# Reading a nanobody interface on a WLM domain-containing protein

The target is a WLM domain-containing protein from Triticinae, the wheat subtribe; the sequence shown may be just one domain of it.

Target sequence: MEVGDLHKVWEIRALKRKPEEPAARALLNRVAKQVQPIMRRRKWRVKVLSEFSPKNPRLLGLNVNRGVEVKLRLRRDGRDLDFIPYEEVLDTMLHELAHNARGPHDAQFYKLWDELRKTELIL

The binder is a nanobody (VHH) of 126 residues. Each chain is numbered sequentially, without an antibody numbering scheme.

Starting design: QVQLVESGGGLVQAGGSLRLSCAVSGRTSRLYPMGWFRQAPGKEREFVAGITPLSGTTYVADSAKGRFTISRDNAKNSVYLQMDSLKPEDTALYYCAATLRPSYIGDERPGAYIYWGQGTQVTVSS

Modelled complex:
Amino acid sequence: MEVGDLHKVWEIRALKRKPEEPAARALLNRVAKQVQPIMRRRKWRVKVLSEFSPKNPRLLGLNVNRGVEVKLRLRRDGRDLDFIPYEEVLDTMLHELAHNARGPHDAQFYKLWDELRKTELIL
Amino acid sequence: QVQLVESGGGLVQAGGSLRLSCAVSGRTSRLYPMGWFRQAPGKEREFVAGITPLSGTTYVADSAKGRFTISRDNAKNSVYLQMDSLKPEDTALYYCAATLRPSYIGDERPGAYIYWGQGTQVTVSS
Repeated sequence: MEVGDLHKVWEIRALKRKPEEPAARALLNRVAKQVQPIMRRRKWRVKVLSEFSPKNPRLLGLNVNRGVEVKLRLRRDGRDLDFIPYEEVLDTMLHELAHNARGPHDAQFYKLWDELRKTELIL
Repeated sequence: QVQLVESGGGLVQAGGSLRLSCAVSGRTSRLYPMGWFRQAPGKEREFVAGITPLSGTTYVADSAKGRFTISRDNAKNSVYLQMDSLKPEDTALYYCAATLRPSYIGDERPGAYIYWGQGTQVTVSS
């Protein structure tokens, strides 16, 4: 039971117009669950964690207003049934979560991100 | 810490081909988004191509699109740049680099990369 914890992902949104929506939702749920402990420790919150499919095929993630919305690409561009490997999606999420604390990509940001990767991601 | 060592450079005639290799060592339990950059004398370091760590999704700069292909073999901890239809303007010192920025495929900014190799010279004669 996750009682009263405000430092978490509050809502998940997958793209409804894409095939395999339940798989996309499951991927987002898996990410949200895995990052929950670090979010609690750091007192971070994400109002909406959403799938997006931006026209720019190079964009894999975005943090809007320090956690109001974190957007993740889950599928390879142009291949809607080909999900990006979980570890890459998680790494993008960890990078976007670091923006809750650090906007600029400076030495302190990379130190924070490296700590998150060591804790949550083994490649 | 990660060490990157490039190899495969050399002298080649215009129209020829070379394959560059980047051996990745050190903390090999992590796979990084990787890129190739190049620097001609008197010029700034220029992005050539980038590749994601697992999915292998690539982006190639416009100057090299259709001629250069980036690839990786994670079992061998190596990243490659296949260079075809070489031109004299491709003459440069070529660097392999690693970044911790997974949110954008093929980040073109050298400042986004935290580990760099020493470079391998490619010289294309006319």

The target's site combines loops and helices. A loop running from N56 to L60 leads into a strand at G61. Nearby helices present the acidic E87, E88, D91 and E96, together with H95, the aromatic Y110 and W113, and R117.

The starting binder's CDR3 lies against the target's loop, H95 and the aromatic pair. CDR2 meets target P85, E87, E88 and R58, while CDR1 reaches target R117 and L123.

All structures and binding effects here are inferred by computation, not observed. Each candidate is compared with the parent, the best design up to that point.

## 1. T99→S and L100→S

With T99→S and L100→S in CDR3, predicted binding is improved. T99 has no steady contact, whereas S99 grazes target W113. S100 still rests against target Y110 and W113, as leucine does, and adds a backbone hydrogen bond to target H95. Binder Y32 also gains hydrogen bonds to target D114 and R117.

Smaller side chains may let the loops settle closer, though neither mutation can be credited separately. This candidate becomes the parent.

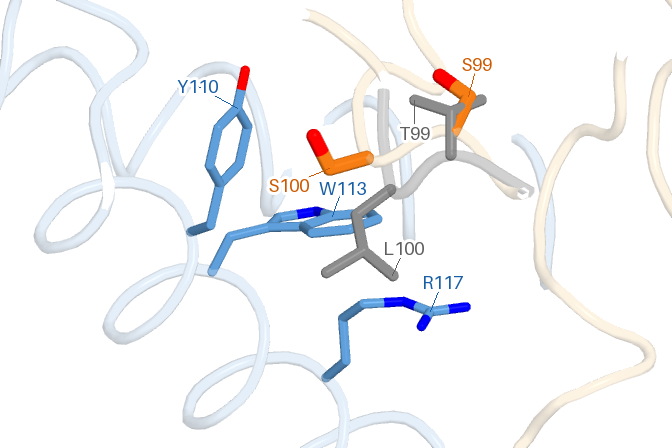
T99→S and L100→S near target Y110, W113 and R117, with old side chains in gray, new ones in orange and target residues in blue. Each close-up shows one of several predicted models, with close polar atoms joined by dashes; some don't hold up in repeat predictions, and the text doesn't count them.

## 2. P53→Y and S99→F

Combining P53→Y in CDR2 with S99→F in CDR3 makes predicted affinity fall sharply. In the parent, P53 sits against target E88 and S99 only brushes target W113. The candidate has no reliable binding pose, so its contacts cannot be read. Either new aromatic ring might crowd the interface. The parent stays.

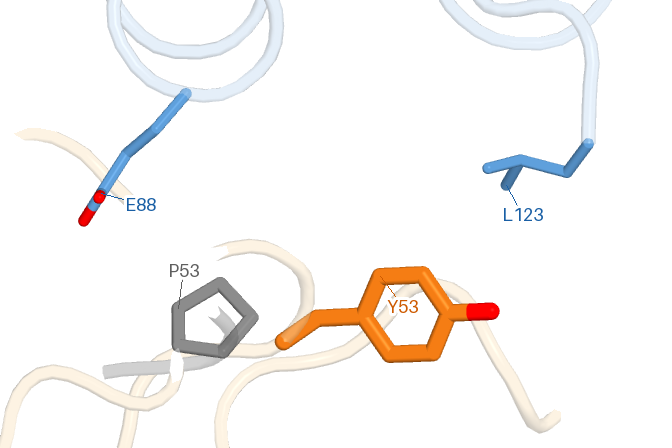
P53→Y beside target E88 and L123.

## 3. Y104→L and I114→V

The CDR3 pair Y104→L and I114→V ranks far worse and is dropped. The parent's Y104 hydrogen-bonds to target N56 and lies against R58 and L59, while I114 touches target Y110. No dependable complex emerges. Leucine lacks both the flat ring and the hydroxyl of tyrosine, a plausible cost, but the shorter valine could also contribute.

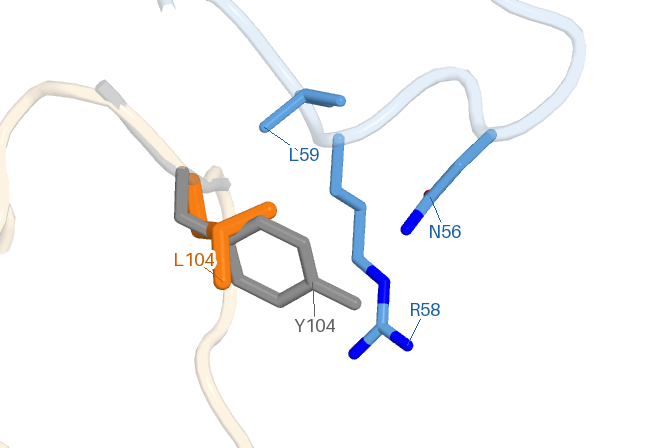
Y104→L with target N56, R58 and L59.

## 4. S100→P and Y104→L

S100→P together with Y104→L is predicted to weaken binding greatly. The model cannot place this candidate with confidence. Tyrosine's bond to target N56 is again impossible, and proline restricts the backbone where S100 bonds to target H95. Either change could disturb CDR3, and neither is kept.

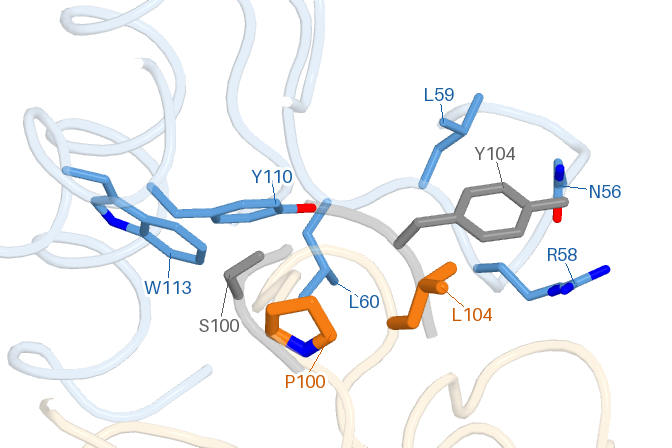
S100→P and Y104→L among target N56, R58, L59, L60, Y110 and W113.

## 5. S55→Y and G111→Y

For S55→Y in CDR2 and G111→Y in CDR3, predicted binding is greatly reduced. The parent's S55 bonds to target R76 and E88 through its backbone, and to E88 through its hydroxyl. G111 makes a backbone hydrogen bond to target Y110.

The candidate's pose is uncertain. Backbone bonds require close approach, which a bulky tyrosine might obstruct at either position. The parent is retained.

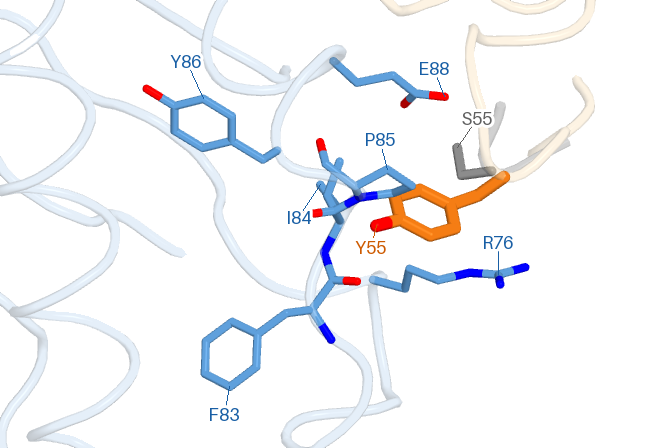
S55→Y near target R76, P85 and E88, with the variant laid onto the parent's pose.

## 6. S100→L and I105→L

Introducing S100→L and I105→L into CDR3 gives a candidate that ranks far worse. In the parent, S100 meets target H95, Y110 and W113. I105 hydrogen-bonds to target R58 through its backbone and packs against R58 and L60.

No trustworthy pose remains. The starting design accommodates L100, so suspicion leans toward position 105, although this pair cannot settle the matter. Both mutations are discarded.

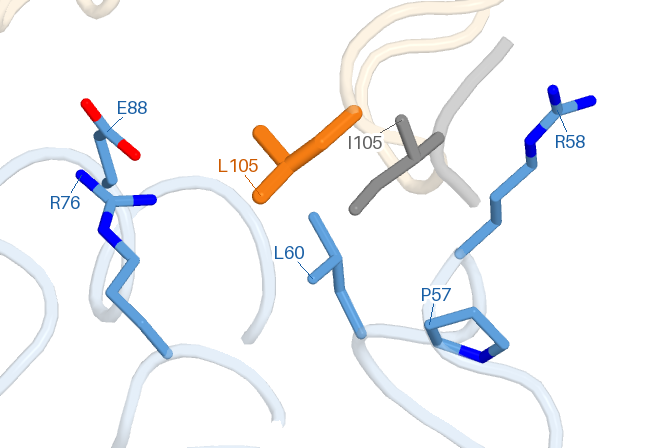
I105→L near target P57, R58 and L60.

## 7. L54→T

With L54→T alone in CDR2, predicted affinity falls steeply. L54 covers target P85, E87 and E88, and its backbone bonds to E88. The threonine variant finds no convincing pose.

Even charged residues offer nonpolar surface along their carbon chains. Threonine, shorter and more polar than leucine, probably covers this patch less well. L54 stays.

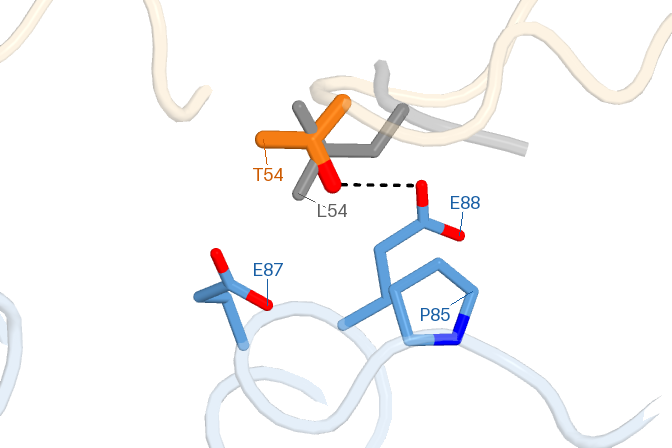
L54→T against target P85, E87 and E88.

## 8. L54→V and Y104→W

The mutations L54→V and Y104→W are predicted to weaken binding severely, and the parent stands. The candidate's placement is unresolved. Valine is hydrophobic but may not reach across target P85, E87 and E88 as leucine does. Tryptophan is aromatic but larger than tyrosine, and lacks the hydroxyl for target N56. Keeping a residue's chemical class does not guarantee a fit.

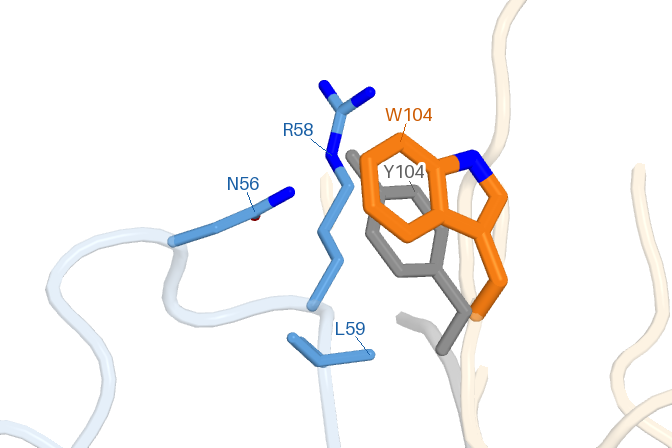
Y104→W with target N56, R58 and L59.

## 9. S99→G and G111→E

When S99→G and G111→E are made in CDR3, predicted binding is much reduced. The parent's S99 lightly touches target W113, and G111 bonds to target Y110. The candidate yields no credible complex. Moving a glycine from one position to another may alter the loop's preferred shape, but the contacts do not establish a cause. Neither mutation carries forward.

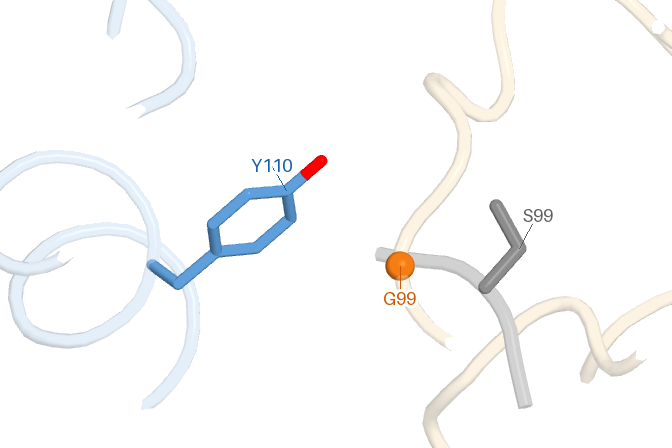
S99→G near target Y110.

## 10. T28→G and I114→V

With T28→G in CDR1 and I114→V in CDR3, predicted affinity rises. T28 skims target R117 and L123, whereas G28 skims only R117. V114 keeps isoleucine's contact with target Y110. Binder Y32 and Y115 both gain hydrogen bonds to target Y110, while Y32 loses its bond to target D114.

The benefit may come from this rearrangement of neighbours. Since V114 is tolerated here, Y104→L becomes the likelier cause of candidate 3's result. This candidate is the new parent.

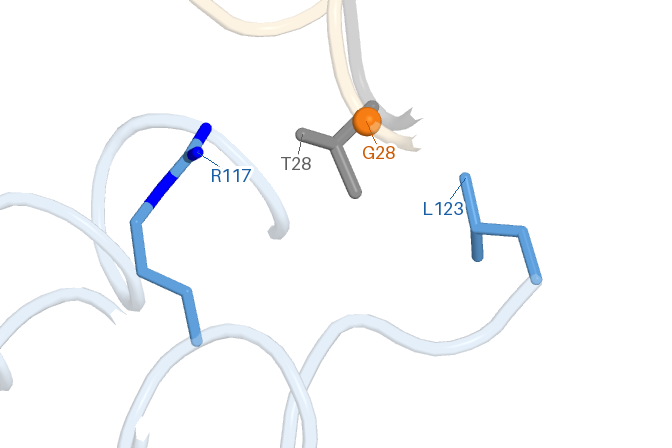
T28→G near target R117 and L123.

## 11. Y32→L and R101→H

Y32→L in CDR1 and R101→H in CDR3 leave predicted binding essentially unchanged. Y32 bonds to target Y110 and lies against W113 and R117; L32 keeps only the W113 contact. H101 rests on target H95, as arginine does.

Binder P102 loses a backbone bond to target T92, and binder R27 moves against target K118, bringing like charges together. These apparent costs do not explain the level outcome, and the mutations might offset each other. The parent is kept.

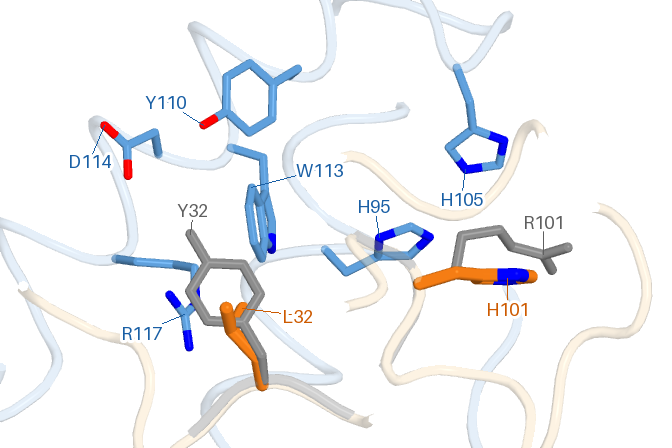
Y32→L and R101→H near target H95, Y110, W113 and R117.

## 12. I105→L

On its own, I105→L ranks far worse. L105 keeps the backbone bonds and packing with target R58 but loses isoleucine's contact with target L60. Binder P102 also loses its bond to target T92, and a new contact between binder L31 and target L123 evidently does not compensate.

Isoleucine branches nearer the backbone than leucine, a shape that appears to suit this spot. This mutation could also account for candidate 6. I105 stays.

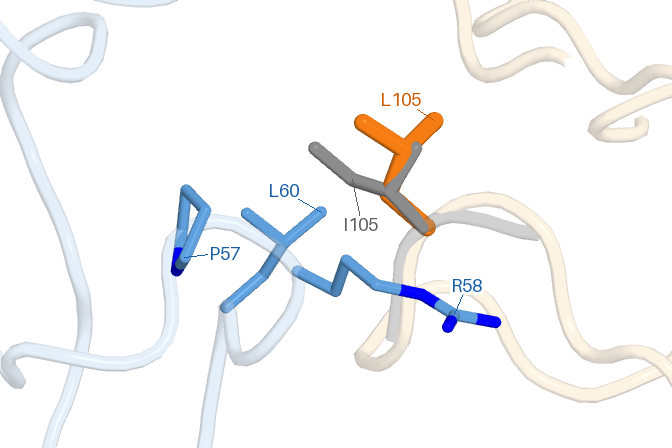
I105→L beside target P57, R58 and L60.

## 13. Y59→V and S103→L

Pairing Y59→V in CDR2 with S103→L in CDR3 causes a large fall in predicted affinity. The parent's Y59 both hydrogen-bonds to and packs against target R58. S103 pairs its backbone with target L60 and G61, and its hydroxyl bonds to target E96.

The candidate has no well-defined pose. Both mutations remove a hydroxyl, and leucine may additionally prevent the backbones from meeting. Their effects cannot be separated, and both are dropped.

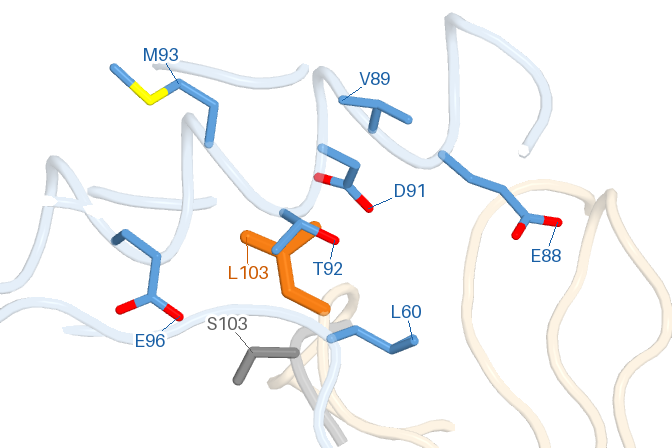
S103→L near target L60, T92 and E96, with the variant laid onto the parent's pose.

## 14. P53→I

P53→I is predicted to weaken binding greatly. P53 touches only target E88, yet the isoleucine variant cannot be reliably docked. Proline's ring may hold CDR2 in the shape that presents binder L54 and S55, an inference that also fits the tyrosine in candidate 2. The parent keeps its proline.

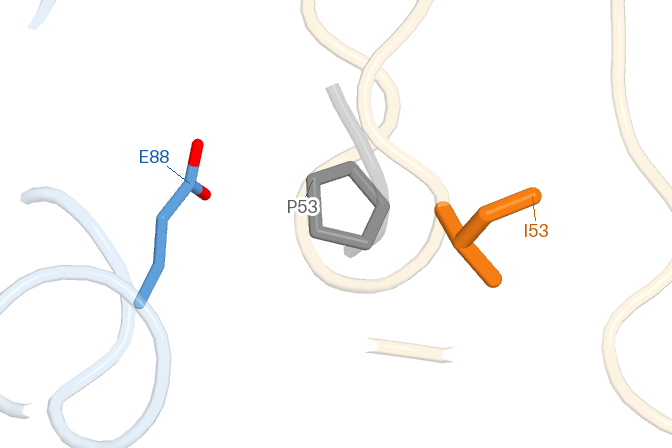
P53→I next to target E88.

## 15. L54→H

Under L54→H, predicted binding is sharply reduced. In this parent, L54 packs against target P85 and E88 and retains its backbone bond to E88. Histidine gives no settled pose. Taken with threonine and valine, this suggests that the patch favors leucine's combination of reach, shape and nonpolar surface. The mutation is not adopted.

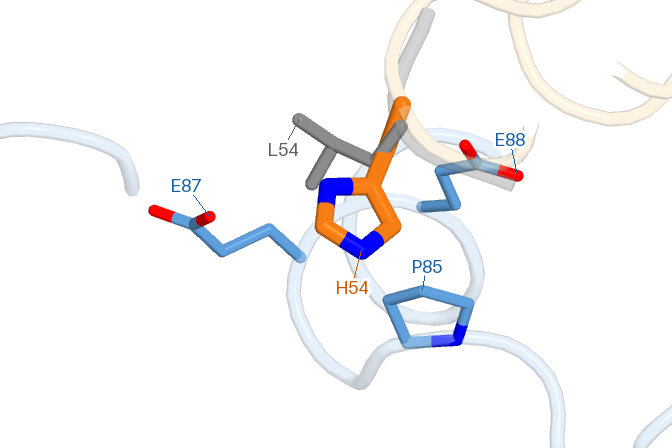
L54→H near target P85, E87 and E88, with the variant laid onto the parent's pose.

## 16. S55→A and Y104→W

The candidate carrying S55→A and Y104→W ranks far worse, so the parent continues. Its binding geometry is uncertain. Alanine is small but cannot make serine's side-chain bond to target E88, and tryptophan again replaces the tyrosine that bonds to target N56. Neither mutation is tested alone, so either may be responsible.

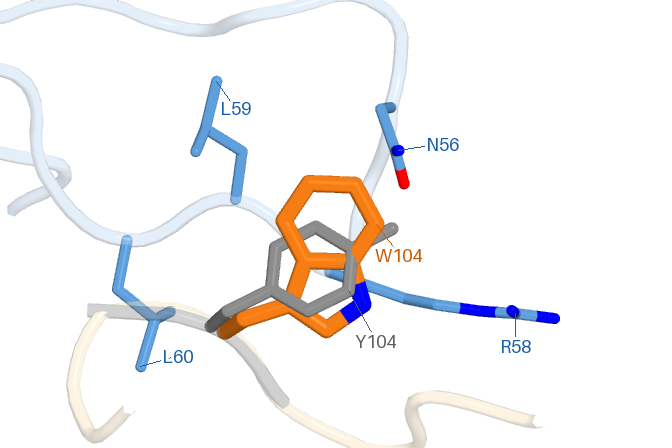
Y104→W among target N56, R58, L59 and L60.

## 17. S55→K

With S55→K, predicted affinity drops substantially. The parent's S55 touches target P85 and hydrogen-bonds to R76 and E88. Lysine might seem a natural partner for that glutamate, but no secure pose results. It is much longer than serine and could bring positive charge near target R76. The tyrosine, alanine and lysine results all fit a preference for a small hydrogen-bonding side chain. S55 remains.

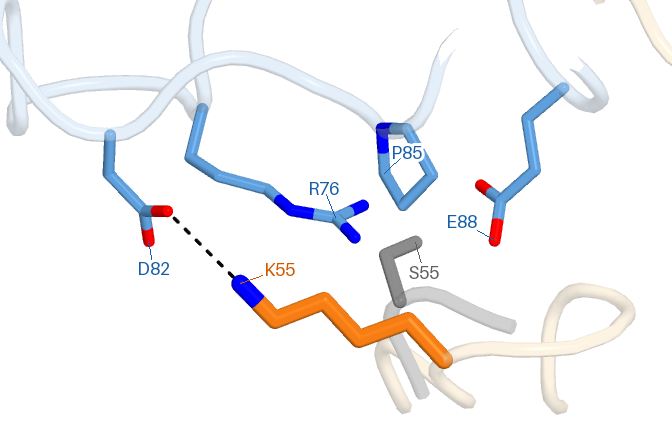
S55→K near target R76, D82, P85 and E88.

## 18. R101→N

R101→N in CDR3 is predicted to strengthen binding. R101 only packs against target H95; N101 keeps that contact and adds a hydrogen bond. The short amide appears well placed to meet the imidazole ring, whereas neither arginine nor the histidine in candidate 11 forms this bond. The mutation is carried forward.

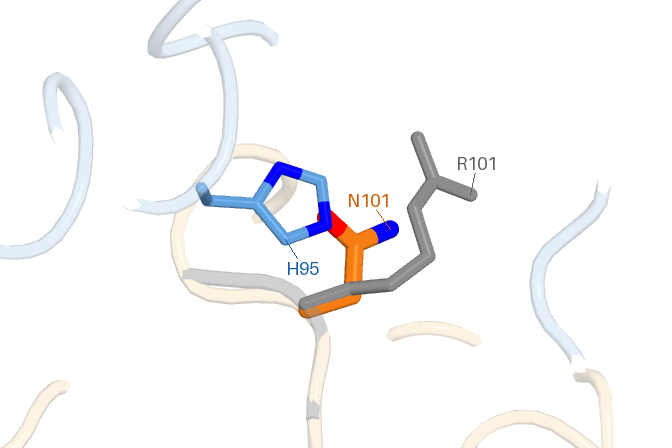
R101→N beside target H95.

## The resulting design

Candidate 18 is the best design overall. It carries T28→G, T99→S, L100→S, R101→N and I114→V, ranks far better than the start, and has a confidently predicted interface.

Final design: QVQLVESGGGLVQAGGSLRLSCAVSGRGSRLYPMGWFRQAPGKEREFVAGITPLSGTTYVADSAKGRFTISRDNAKNSVYLQMDSLKPEDTALYYCAASSNPSYIGDERPGAYVYWGQGTQVTVSS

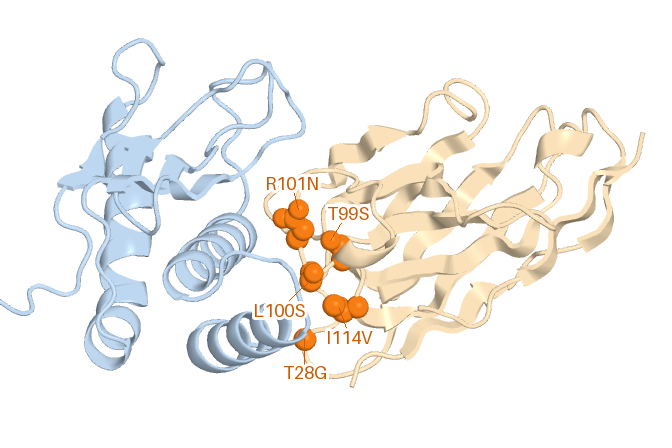
The whole final complex, with the target in pale blue, the binder in pale orange and side chains that differ from the start as orange spheres.

## What this target wants from a binder

The predictions favor a CDR3 that fits closely along the target's loop and strand. Binder S103 pairs with the backbone of target L60 and G61 and bonds to E96. Binder Y104 supplies a ring and a hydroxyl for target N56, R58 and L59, while binder I105 fits against R58 and L60. Binder Y59 and G106 also hold target R58. Of these positions, only 105 is tested alone.

Against the target's helices, the favored CDR3 residues are compact: serine at 99 and 100 and valine at 114 near the aromatic pair, and an amide at 101 for target H95. Binder P102 nestles among target D91, T92, H95 and W113.

Around target E88, the predictions favor proline at binder position 53, leucine at 54 and serine at 55, each supported by single mutations. CDR1 appears more tolerant. In the final design, its R30 forms a salt bridge with target E87, and its L31 and Y32 bond to target R117.

The changes to avoid are bulk or charge at binder position 55, loss of the proline at 53, shorter or polar side chains at 54, and probably replacement of Y104. Even exchanging isoleucine for leucine at 105 is strongly disfavored, so shape appears to matter here as much as chemical class.